The binder covers a patch of strands and adjoining loops on a serine/threonine protein kinase from Cystobacterineae, a surface where arginines lie among aromatic and aliphatic side chains. The target sequence may represent just one domain of the protein. All complexes here are computer models, and every binding outcome is predicted from them rather than measured.

Target: MFVGESAWVVLDANQTSTSPVTLYEGNIESILEEDLGLLEAPARLYGRVWTSGPQAIIRYYSAQPMNGGDQVPICAVARLGLGQLRKRPESKPGTAIVDSPHAGVYIVNEFR

Starting antibody Fv: VH: EVQLQQSGPELVKPGASVKISCKASGYFSPYDSTNWMKQSPEKSLEWIGEIDPSDGSTTDNQKFKAKATLTVDKSSSTAYMQLKSLTSEDSAVYYCARDQLAYWGQGTSVTVSS VL: DIVLTQSPASLAVSLGQRATISCRASESVDDEFDVQLQWYQQKPGQPPKVLIYAGDFLASGVPARFSGSGSGTDFSLNIHPVEEDDIAMYFCQQSRSWLQTFGGGTKLEIK

Modelled complex:
């Protein structure tokens, strides 16, 4: 389990309680379930999903603070356990069917 | 702290079935799949499959599809693996794991003897 | 199936020296942005314990004398300096495929 600046999120604001959840290649909005550093839940995280590999990859680039302030840049990734979001083998091209509608979001210094 | 407690060792005859339990305690995601591994006496590890506790769906290694049946009891936070039609080839230590193999149970030894 | 081949099968190293364990994959275990390869330590009678994930990230609570490197198909686990507590089996594991697989293991001994 990673520690440090991390928090639980709902992966897709449009699929808040669906399990499994289908993620689509492209833009995604996630919702914080816990505070992430100075970002208070339920702030929105804006990111992008990649689905071409066996894992769904989500990178977040900005967040909307709950206080109505300007969007802030962030550098964060979604994780579940030791890896990215494992997708089910039956996922269609451009999609990722993942078991959990929730994941951990982790602040990183830079994307790899 | 997540702990995974597996049921105790099994000594059984060929042709029998066993059901191994894996009970999670402490913090864990209710959506996190339970994975199962076999470790044979030669110490190789094989992934058997995983089960999603939300709907009971599985993703299985085809090699074990006829041998192992994975189930979960959400109310008790317990996953199960049933091994059937046991032969000496099934003698091994079996592990459950969660958090994409970050946390492992202590293992369950299954010995099949004639 | 992605086959992971570890070498050597057995390794004896003096205390304080460097141990290097190799893991070679039959096909790339890189994802678009990450390496999908982990390293585990297993002591007798115990389950595996994760040491390294995503190729080179140190798991929580693991001493910095453990390190991982590599990409694509060639990976190494380094232990420096080797301590008596490091006597164990070491396994690599890939999660690039939904069908996860493990290396055959490397036994580390102190000579």
């Amino acid at each position: 389990m990673f520690v440090g600046e991390s928090a639980w999120v709902v992966l897709d604001a449009n699929q808040t309680s669906t399990s499994p959840v289908t993620l689509y290649e492209g833009n995604i909005e996630s919702i914080l379930e816990e505070d992430l550093g100075l970002l208070e839940a339920p702030a929105r995280l804006y990111g992008r999903v990649w689905t071409s590999g066996p894992q769904a990859i989500i990178r977040y680039y900005s967040a909307q603070p709950m206080n109505g302030g300007d969007q802030v840049p962030i550098c964060a990734v979604a994780r579940l356990g030791l890896g990215q979001l494992r997708k089910r083998p039956e996922s269609k091209p451009g999609t990722a069917i993942v078991d959990s509608p929730h994941a951990g979001v982790y602040i990183v210094n830079e994307f790899r | 702290e997540v702990q995974l407690q597996q049921s105790g060792p099994e000594l059984v005859k060929p042709g029998a079935s066993v059901k191994i339990s894996c009970k999670a305690s402490g913090y864990f995601s209710p959506y996190d799949s339970t994975n199962w591994m076999k470790q044979s006496p030669e110490k190789s590890l094989e992934w058997i499959g995983e089960i999603d506790p939300s709907d009971g769906s599985t993703t299985d290694n085809q090699k074990f599809k006829a041998k192992a049946t994975l189930t979960v009891d959400k109310s008790s936070s317990t996953a199960y693996m049933q091994l059937k039609s046991l032969t000496s080839e099934d003698s091994a230590v079996y592990y459950c794991a969660r958090d994409q193999l970050a946390y492992w149970g202590q293992g369950t030894s299954v010995t099949v003897s004639s | 199936d992605i086959v992971l081949t570890q070498s050597p099968a057995s390794l004896a190293v003096s205390l304080g020296q460097r141990a290097t364990i190799s893991c070679r994959a039959s096909e790339s275990v890189d994802d678009e942005f990450d390496v999908q390869l982990q390293w585990y330590q297993q002591k007798p009678g115990q389950p595996p314990k994760v040491l390294i994930y995503a190729g080179d990230f140190l798991a929580s609570g693991v001493p910095a004398r453990f390190s991982g490197s590599g990409s694509g198909t060639d990976f190494s686990l380094n232990i420096h300096p080797v301590e008596e507590d490091d006597i164990a089996m070491y396994f690599c594991q890939q999660s690039r495929s939904w069908l996860q697989t493990f290396g055959g293991g490397t036994k580390l001994e102190i000579k």

Binder residues are marked VH or VL, and unmarked residues belong to the target. Numbering runs sequentially along each chain and follows no antibody scheme. Each trial alters the current lead, initially the starting design, and is compared with it. Because changes come in groups, their individual effects can only be inferred.

Trial 1. What do VH Pro30Lys, VH Ser57His and VL Gln36Glu do to the starting design?

Prediction: The modelled interaction gets much stronger, and all three changes carry forward. In CDR-H2, VH Ser57 hydrogen-bonds to Arg88, whereas the larger histidine lies against that arginine and bonds to Glu90, plausibly engaging more of the loop. VL residue 36 trades contact with Gln55 for a hydrogen bond to the Gln84 backbone. VH residue 30 has no lasting contact in either form.

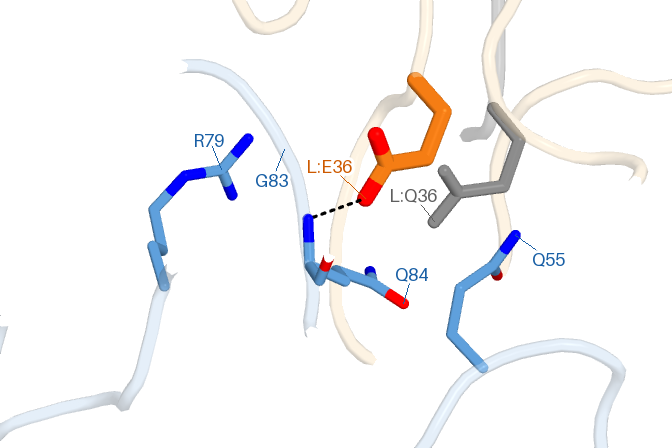
VL Gln36Glu is shown near Gln55, Arg79 and Gln84, with the old side chain gray, the new one orange and target residues blue. Each close-up shows one of several predicted models, with close polar atoms joined by dashes; the text follows the consensus of the predictions, so the two can differ.

Trial 2. How does the lead fare with VH Asp52Trp, VH Asp55Thr and VL Glu32Leu?

Prediction: It is more likely to bind, by the model, and this variant becomes the current lead. Both CDR-H2 aspartates give up salt bridges to Arg88, but VH Asp52 also sat close to the like-charged Asp99. Tryptophan removes that pairing and spreads over Leu80, Arg86, Asp99 and Ser100. VH Thr55 bonds to Asp99 and touches Ser19 and Pro20. VL residue 32 exchanges a backbone hydrogen bond with Arg59 for nonpolar contact with Trp50 and Ile57. Better packing and less repulsion may outweigh the lost bridges.

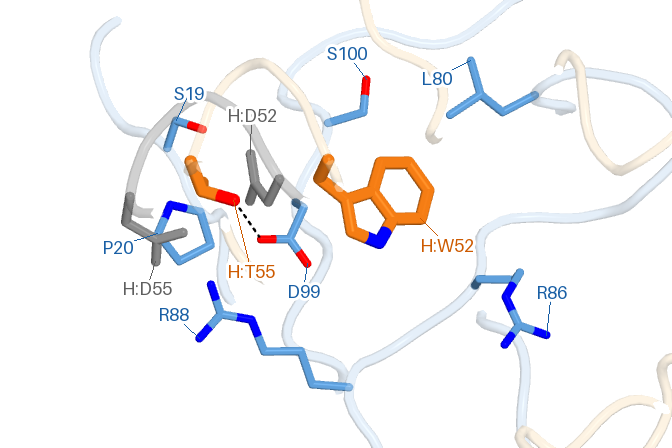
VH Asp52Trp and VH Asp55Thr appear with Ser19, Leu80, Arg86, Arg88 and Asp99.

Trial 3. What follows from VH Gln100Ser, VL Asp34Glu and VL Arg96Tyr?

Prediction: The calculation disfavors them. VH Gln100, in CDR-H3, bonds to the backbone of Leu80 and Gln84 and rests against Arg86. The shorter serine bonds to the backbone at Leu80 and Gly83, but loses Gln84 and Arg86. VL residue 34 swaps its Gln84 hydrogen bond for a salt bridge with Arg79, while VL residue 96 stays against Pro54.

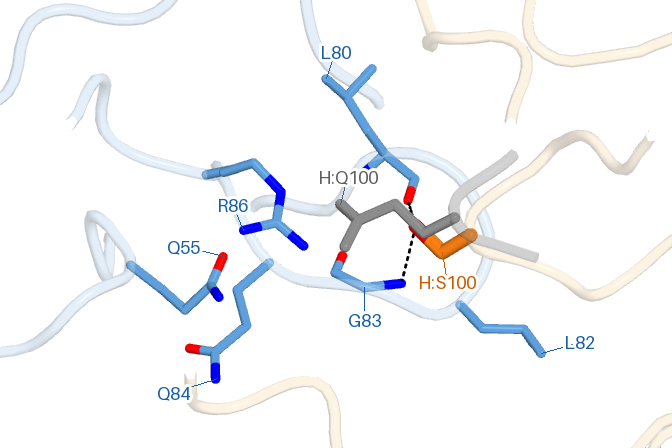
VH Gln100Ser is drawn beside Leu80, Gly83, Gln84 and Arg86.

Trial 4. Are VH Tyr31Gln, VH Thr55Asn and VL Leu32Arg favored or disfavored?

Prediction: They are strongly disfavored by the calculation. VH Tyr31, in CDR-H1, spans Trp8 and His102, but glutamine retains only His102. VH Asn55 bonds to Ser19 and lets go of Pro20 and Asp99. VL Arg32 merely grazes the target, its charge probably ill suited to the nonpolar Trp50 and Ile57 patch.

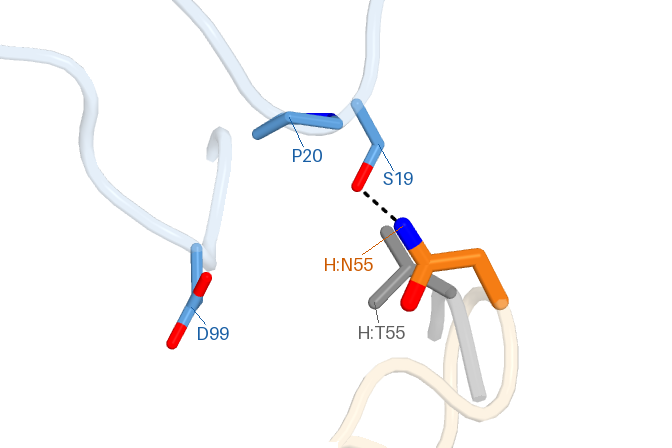
VH Thr55Asn is shown near Ser19, Pro20 and Asp99, with the old binder superposed on the new pose.

Trial 5. What happens with VL Asp31Met, VL Phe33Val and VL Tyr53Gln?

Prediction: Binding becomes far less likely, by the model. The variant cannot be placed reliably, so its contacts are unknown. In the lead, VL Asp31 only skims the surface, while VL Phe33 covers Trp50, Ile57 and Arg59, and the framework residue VL Tyr53 meets Phe2 and Leu82. Removing both rings may cost too much packing.

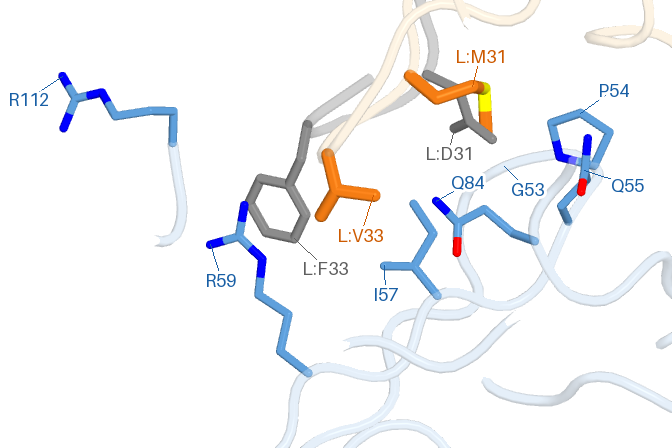
VL Phe33Val and VL Asp31Met are overlaid on the earlier design's pose, near Pro54, Ile57 and Arg59.

Trial 6. How do VH His57Tyr, VL Tyr53Asp and VL Ser97Gln affect the complex?

Prediction: The modelled interaction gets much weaker. VH Tyr57 keeps the histidine's contact with Asp99, bonds to Arg88 and reaches Pro20. VL Asp53 loses Phe2 but forms a salt bridge with Arg79, and VL residue 97 stays peripheral. Elsewhere, VH Glu50 and VH Trp52 stop packing against Arg86, and the glutamate nears Asp99, which may offset the new bonds.

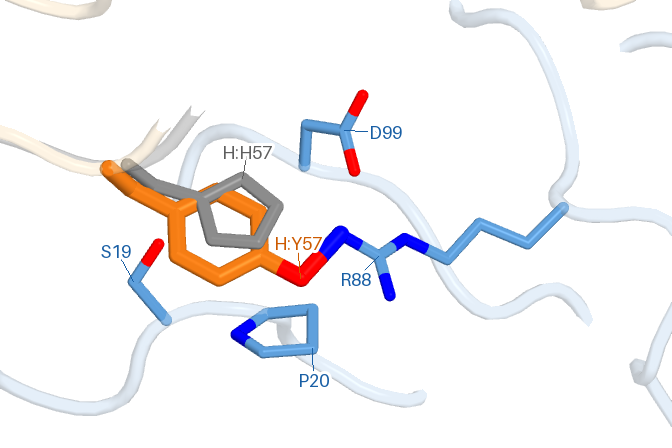
VH His57Tyr appears with Pro20, Arg88 and Asp99, the old binder superposed on the new pose.

Trial 7. What is the effect of VH Gln100Tyr, VL Asp31Asn and VL Phe33Ile?

Prediction: This design is less likely to bind, by the model. VH Tyr100 lies against Leu82, Gly83 and Arg86 without the glutamine's backbone hydrogen bonds, suggesting that bulk cannot replace them. VL Ile33 picks up Val77 and Gln84 but leaves Trp50, and VL Asn31 settles against Ile57.

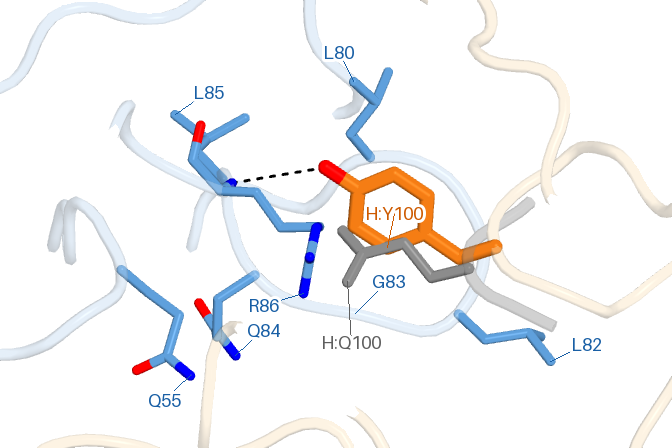
VH Gln100Tyr is shown among Leu80, Leu82, Gly83, Gln84 and Arg86.

Trial 8. Where do VH Tyr31Leu, VL Glu36Gln and VL Arg96Phe take the design?

Prediction: The calculation disfavors it heavily. No dependable pose emerges to explain why. In the lead, VL Glu36 bonds to Gln55, VL Arg96 touches Pro54, and VH Tyr31 bonds to His102 while touching Trp8. Leucine has neither the tyrosine's ring nor its hydroxyl, which is one possible cause.

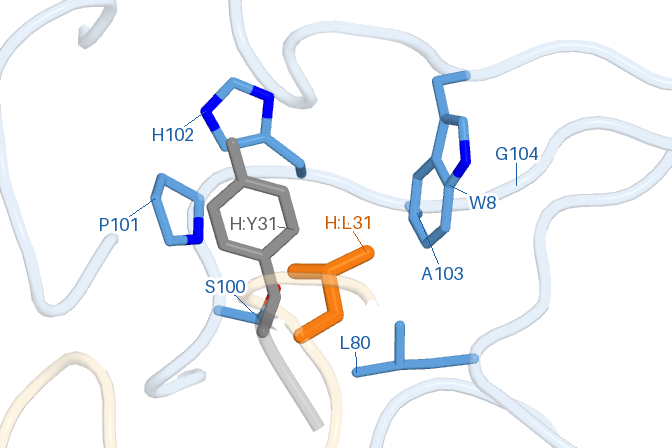
VH Tyr31Leu is overlaid on the earlier design's pose, near Trp8 and His102.

Trial 9. What comes of VH Ser54Asp, VL Tyr53Thr and VL Phe57Gly?

Prediction: A much weaker modelled interaction results. VH residue 54 moves its hydrogen bond from the Asp99 backbone to His102, and VL Thr53 keeps Leu82 but loses Phe2. VL residue 57 has no stable contact before or after. Packing around Arg86 also loosens, though these local differences do not clearly explain so large a drop.

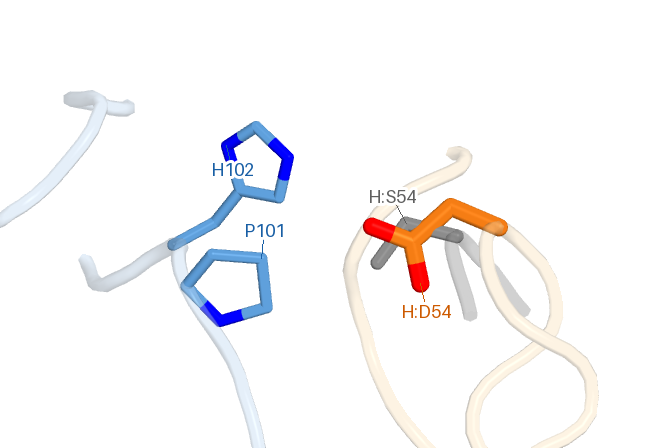
VH Ser54Asp is drawn with Pro101 and His102, the old binder superposed on the new pose.

Trial 10. What if VH Ser54Asp accompanies VH Gln100Ser and VL Phe33Gly?

Prediction: The combination is disfavored by the calculation. VH Asp54 loses the serine's bond to Asp99 and hardly engages the target. VH Ser100 again misses Gln84 and Arg86. VL Gly33 has no side chain to cover Trp50, Ile57 and Arg59, and a new salt bridge from VL Glu36 to Arg79 apparently cannot compensate.

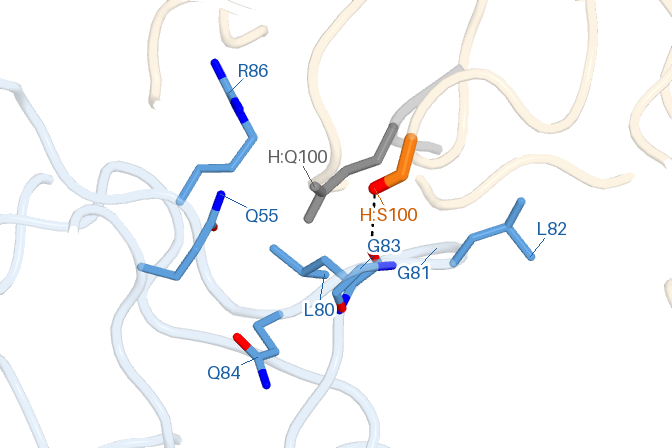
VH Gln100Ser appears alongside Leu80, Gly81, Leu82, Gly83, Gln84 and Arg86.

Trial 11. How does the model respond to VH Tyr31Asn, VH Trp52Ser and VL Ser95Tyr?

Prediction: It finds binding much less likely. VH Asn31 touches Ser100 in place of Trp8 and His102, and VH Ser52 keeps only Asp99 of the tryptophan's broad footprint. VL residue 95 bonds to Gln55 through its backbone either way, so the missing VH rings are the likelier cause.

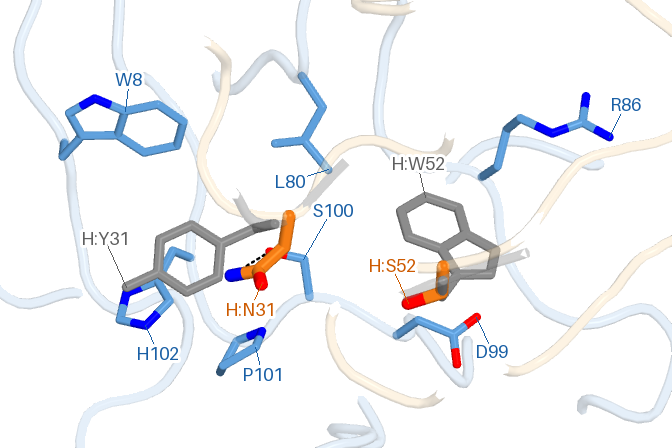
VH Tyr31Asn and VH Trp52Ser are shown with Trp8, Leu80, Arg86, Asp99 and His102.

Trial 12. What do VL Phe33Tyr, VL Tyr53His and VL Ser97Asn bring?

Prediction: The modelled interaction gets weaker. VL Tyr33 holds Trp50 and Arg59 but loses Ile57, VL His53 holds Leu82 but loses Phe2, and VL residue 97 remains marginal. A ring alone seems insufficient at these sites, where shape and polarity may also count.

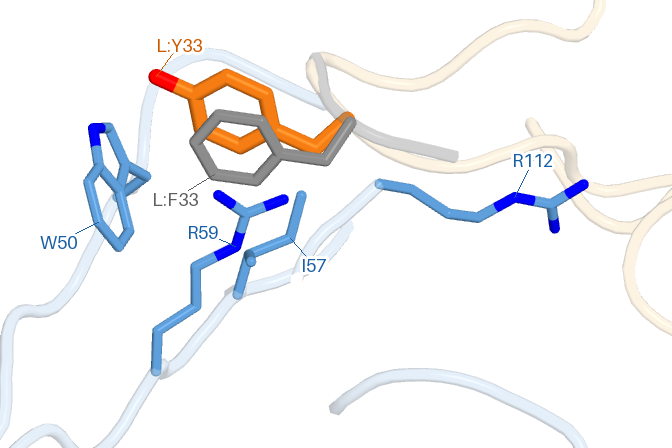
VL Phe33Tyr is drawn against Trp50, Ile57, Arg59 and Arg112.

Trial 13. How do VH Tyr31Met, VH Thr59Asn, VL Tyr53Leu and VL Ser95Arg fare together?

Prediction: By the model, they make binding less likely. VH Met31 touches Ser100 and His102 but gives up Trp8 and the hydrogen bond to His102. VH Asn59 slackens the threonine's contact with Pro89, and VL Leu53 retains only Leu82. VL residue 95 keeps its backbone bond to Gln55. Several small losses may add up.

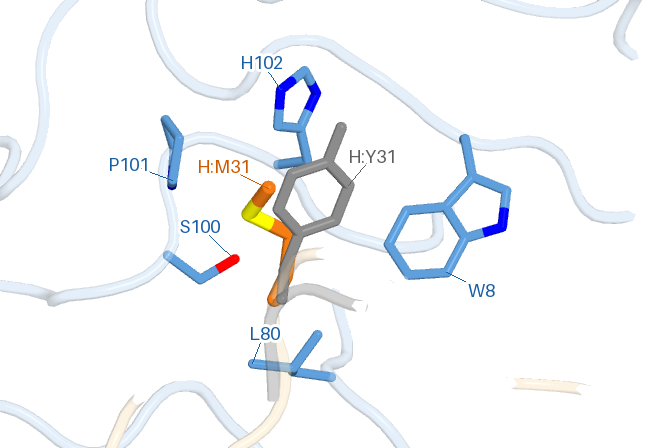
VH Tyr31Met appears near Trp8, Ser100 and His102.

Trial 14. What results from VL Leu32Tyr, VL Ser95Ala and VL Arg96Ile?

Prediction: The calculation strongly disfavors this set. VL Tyr32 keeps Trp50 and bonds to Ser52 but loses Ile57. In CDR-L3, VL Ala95 preserves the backbone bond to Gln55, and VL Ile96 adds Gln55 to its Pro54 contact. These modest shifts explain little, though VH Glu50 also ends up near the like-charged Asp99.

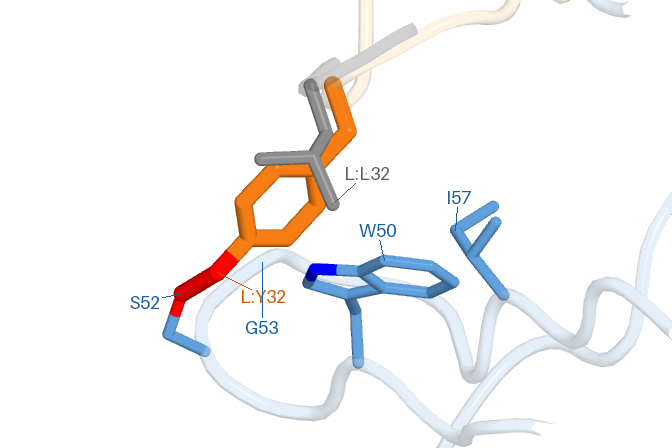
VL Leu32Tyr is shown with Trp50, Ser52 and Ile57.

Trial 15. What happens on introducing VH His57Ser, VH Gln100Glu and VL Phe33Gly?

Prediction: The modelled interaction weakens sharply. The binder shifts on the target, and VH Ser57 meets Pro89 instead of Arg88 and Asp99. VH Glu100 bonds to the backbone at Leu82 and Gly83 instead of Leu80 and Gln84, perhaps because a carboxylate cannot donate hydrogen bonds as an amide does. VL Gly33 again vacates Trp50 and Ile57.

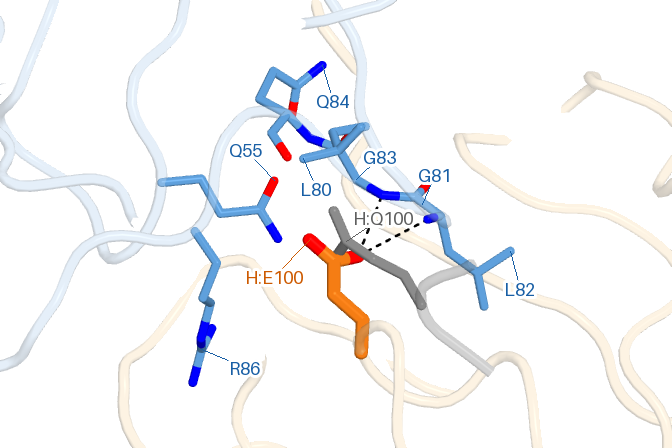
VH Gln100Glu is drawn among Leu80, Leu82, Gly83, Gln84 and Arg86.

Trial 16. What is the outcome of VH Tyr27Asn, VH Asp99Gly, VL Glu36Gln and VL Arg96Lys?

Prediction: They are favored by the calculation, and all four enter the current lead. VH Gly99 loses the aspartate's contact with Gly81 but keeps the backbone-to-backbone bond with Leu82, which needs no side chain. VL Gln36, the starting residue restored, bonds to Gln84 instead of Gln55. VL Lys96 still touches Pro54, and VH residue 27 has no persistent contact either way. The contacts do not readily explain the gain, though removing a charge beside the Leu82 loop might help.

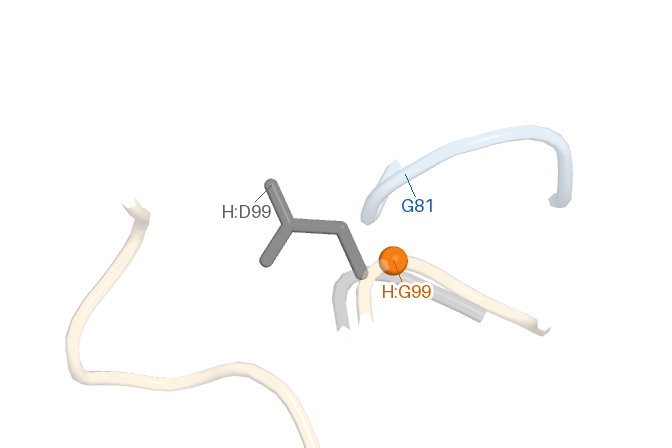
VH Asp99Gly is shown next to Gly81.

Trial 17. How do VH Tyr31Phe, VH Gly99Glu and VH Gln100Leu compare with the lead?

Prediction: The variant is far less likely to bind, by the model. VH Phe31 preserves the contacts with Trp8 and His102, which points suspicion toward CDR-H3. There, VH Glu99 loses the backbone bond to Leu82. VH Leu100 touches Leu82 and Gly83 but drops Arg86, and its side chain cannot hydrogen-bond to Leu80 or Gln84.

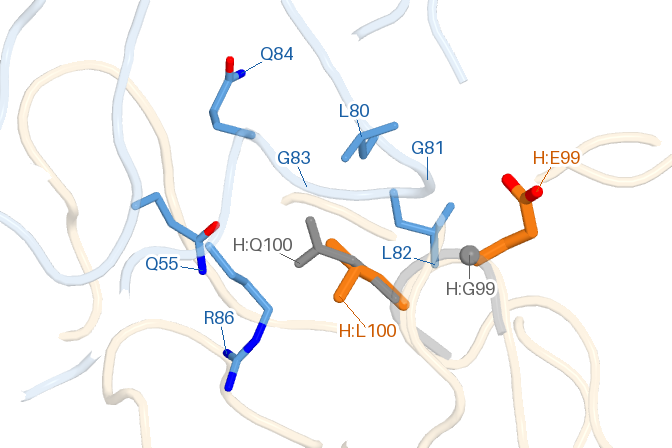
VH Gln100Leu and VH Gly99Glu appear with Leu80, Gly81, Leu82, Gln84 and Arg86.

The best design overall comes from trial 16. It has a confidently modelled interface and is far more likely to bind than the start, by the model. It carries VH Tyr27Asn, VH Pro30Lys, VH Asp52Trp, VH Asp55Thr, VH Ser57His, VH Asp99Gly, VL Glu32Leu and VL Arg96Lys.

Final design: VH: EVQLQQSGPELVKPGASVKISCKASGNFSKYDSTNWMKQSPEKSLEWIGEIWPSTGHTTDNQKFKAKATLTVDKSSSTAYMQLKSLTSEDSAVYYCARGQLAYWGQGTSVTVSS VL: DIVLTQSPASLAVSLGQRATISCRASESVDDLFDVQLQWYQQKPGQPPKVLIYAGDFLASGVPARFSGSGSGTDFSLNIHPVEEDDIAMYFCQQSKSWLQTFGGGTKLEIK

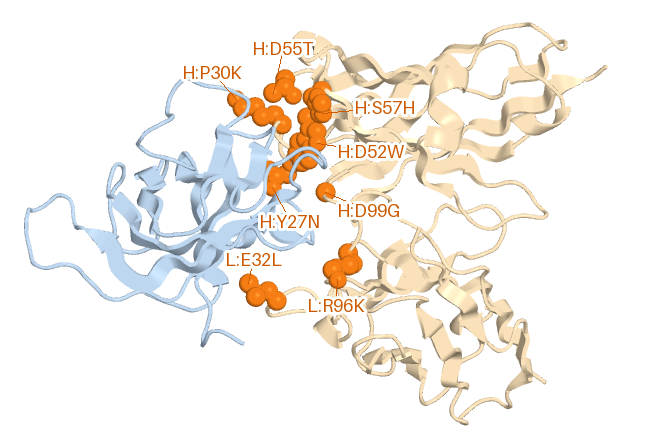
The whole final complex is shown with the target pale blue, the binder pale orange and side chains that differ from the start as orange spheres.

The predictions favor well-fitted rings and nonpolar side chains: VH Tyr31 across Trp8 and His102, VH Trp52 over Leu80, VL Leu32 and VL Phe33 against Trp50 and Ile57, and VL Tyr53 beside Leu82. Around Asp99, they favor replacing nearby aspartates and placing threonine at VH 55 and histidine at VH 57. The Leu80 to Gln84 stretch appears to want backbone hydrogen bonds, supplied by VH Gly99 and the amide of VH Gln100. Salt bridges from VH Glu50 to Arg86 and VL Asp56 to Arg112 remain in the final model, as does the contact of VL Trp98 with Arg86 and Pro89, though none of these binder residues is varied.

With the caution that no change is tested alone, the predictions argue against replacing VH Gln100, altering the aromatic residues at VH 31, VH 52, VL 33 and VL 53, putting charge at VL 32, or giving up close packing for a salt bridge to Arg79.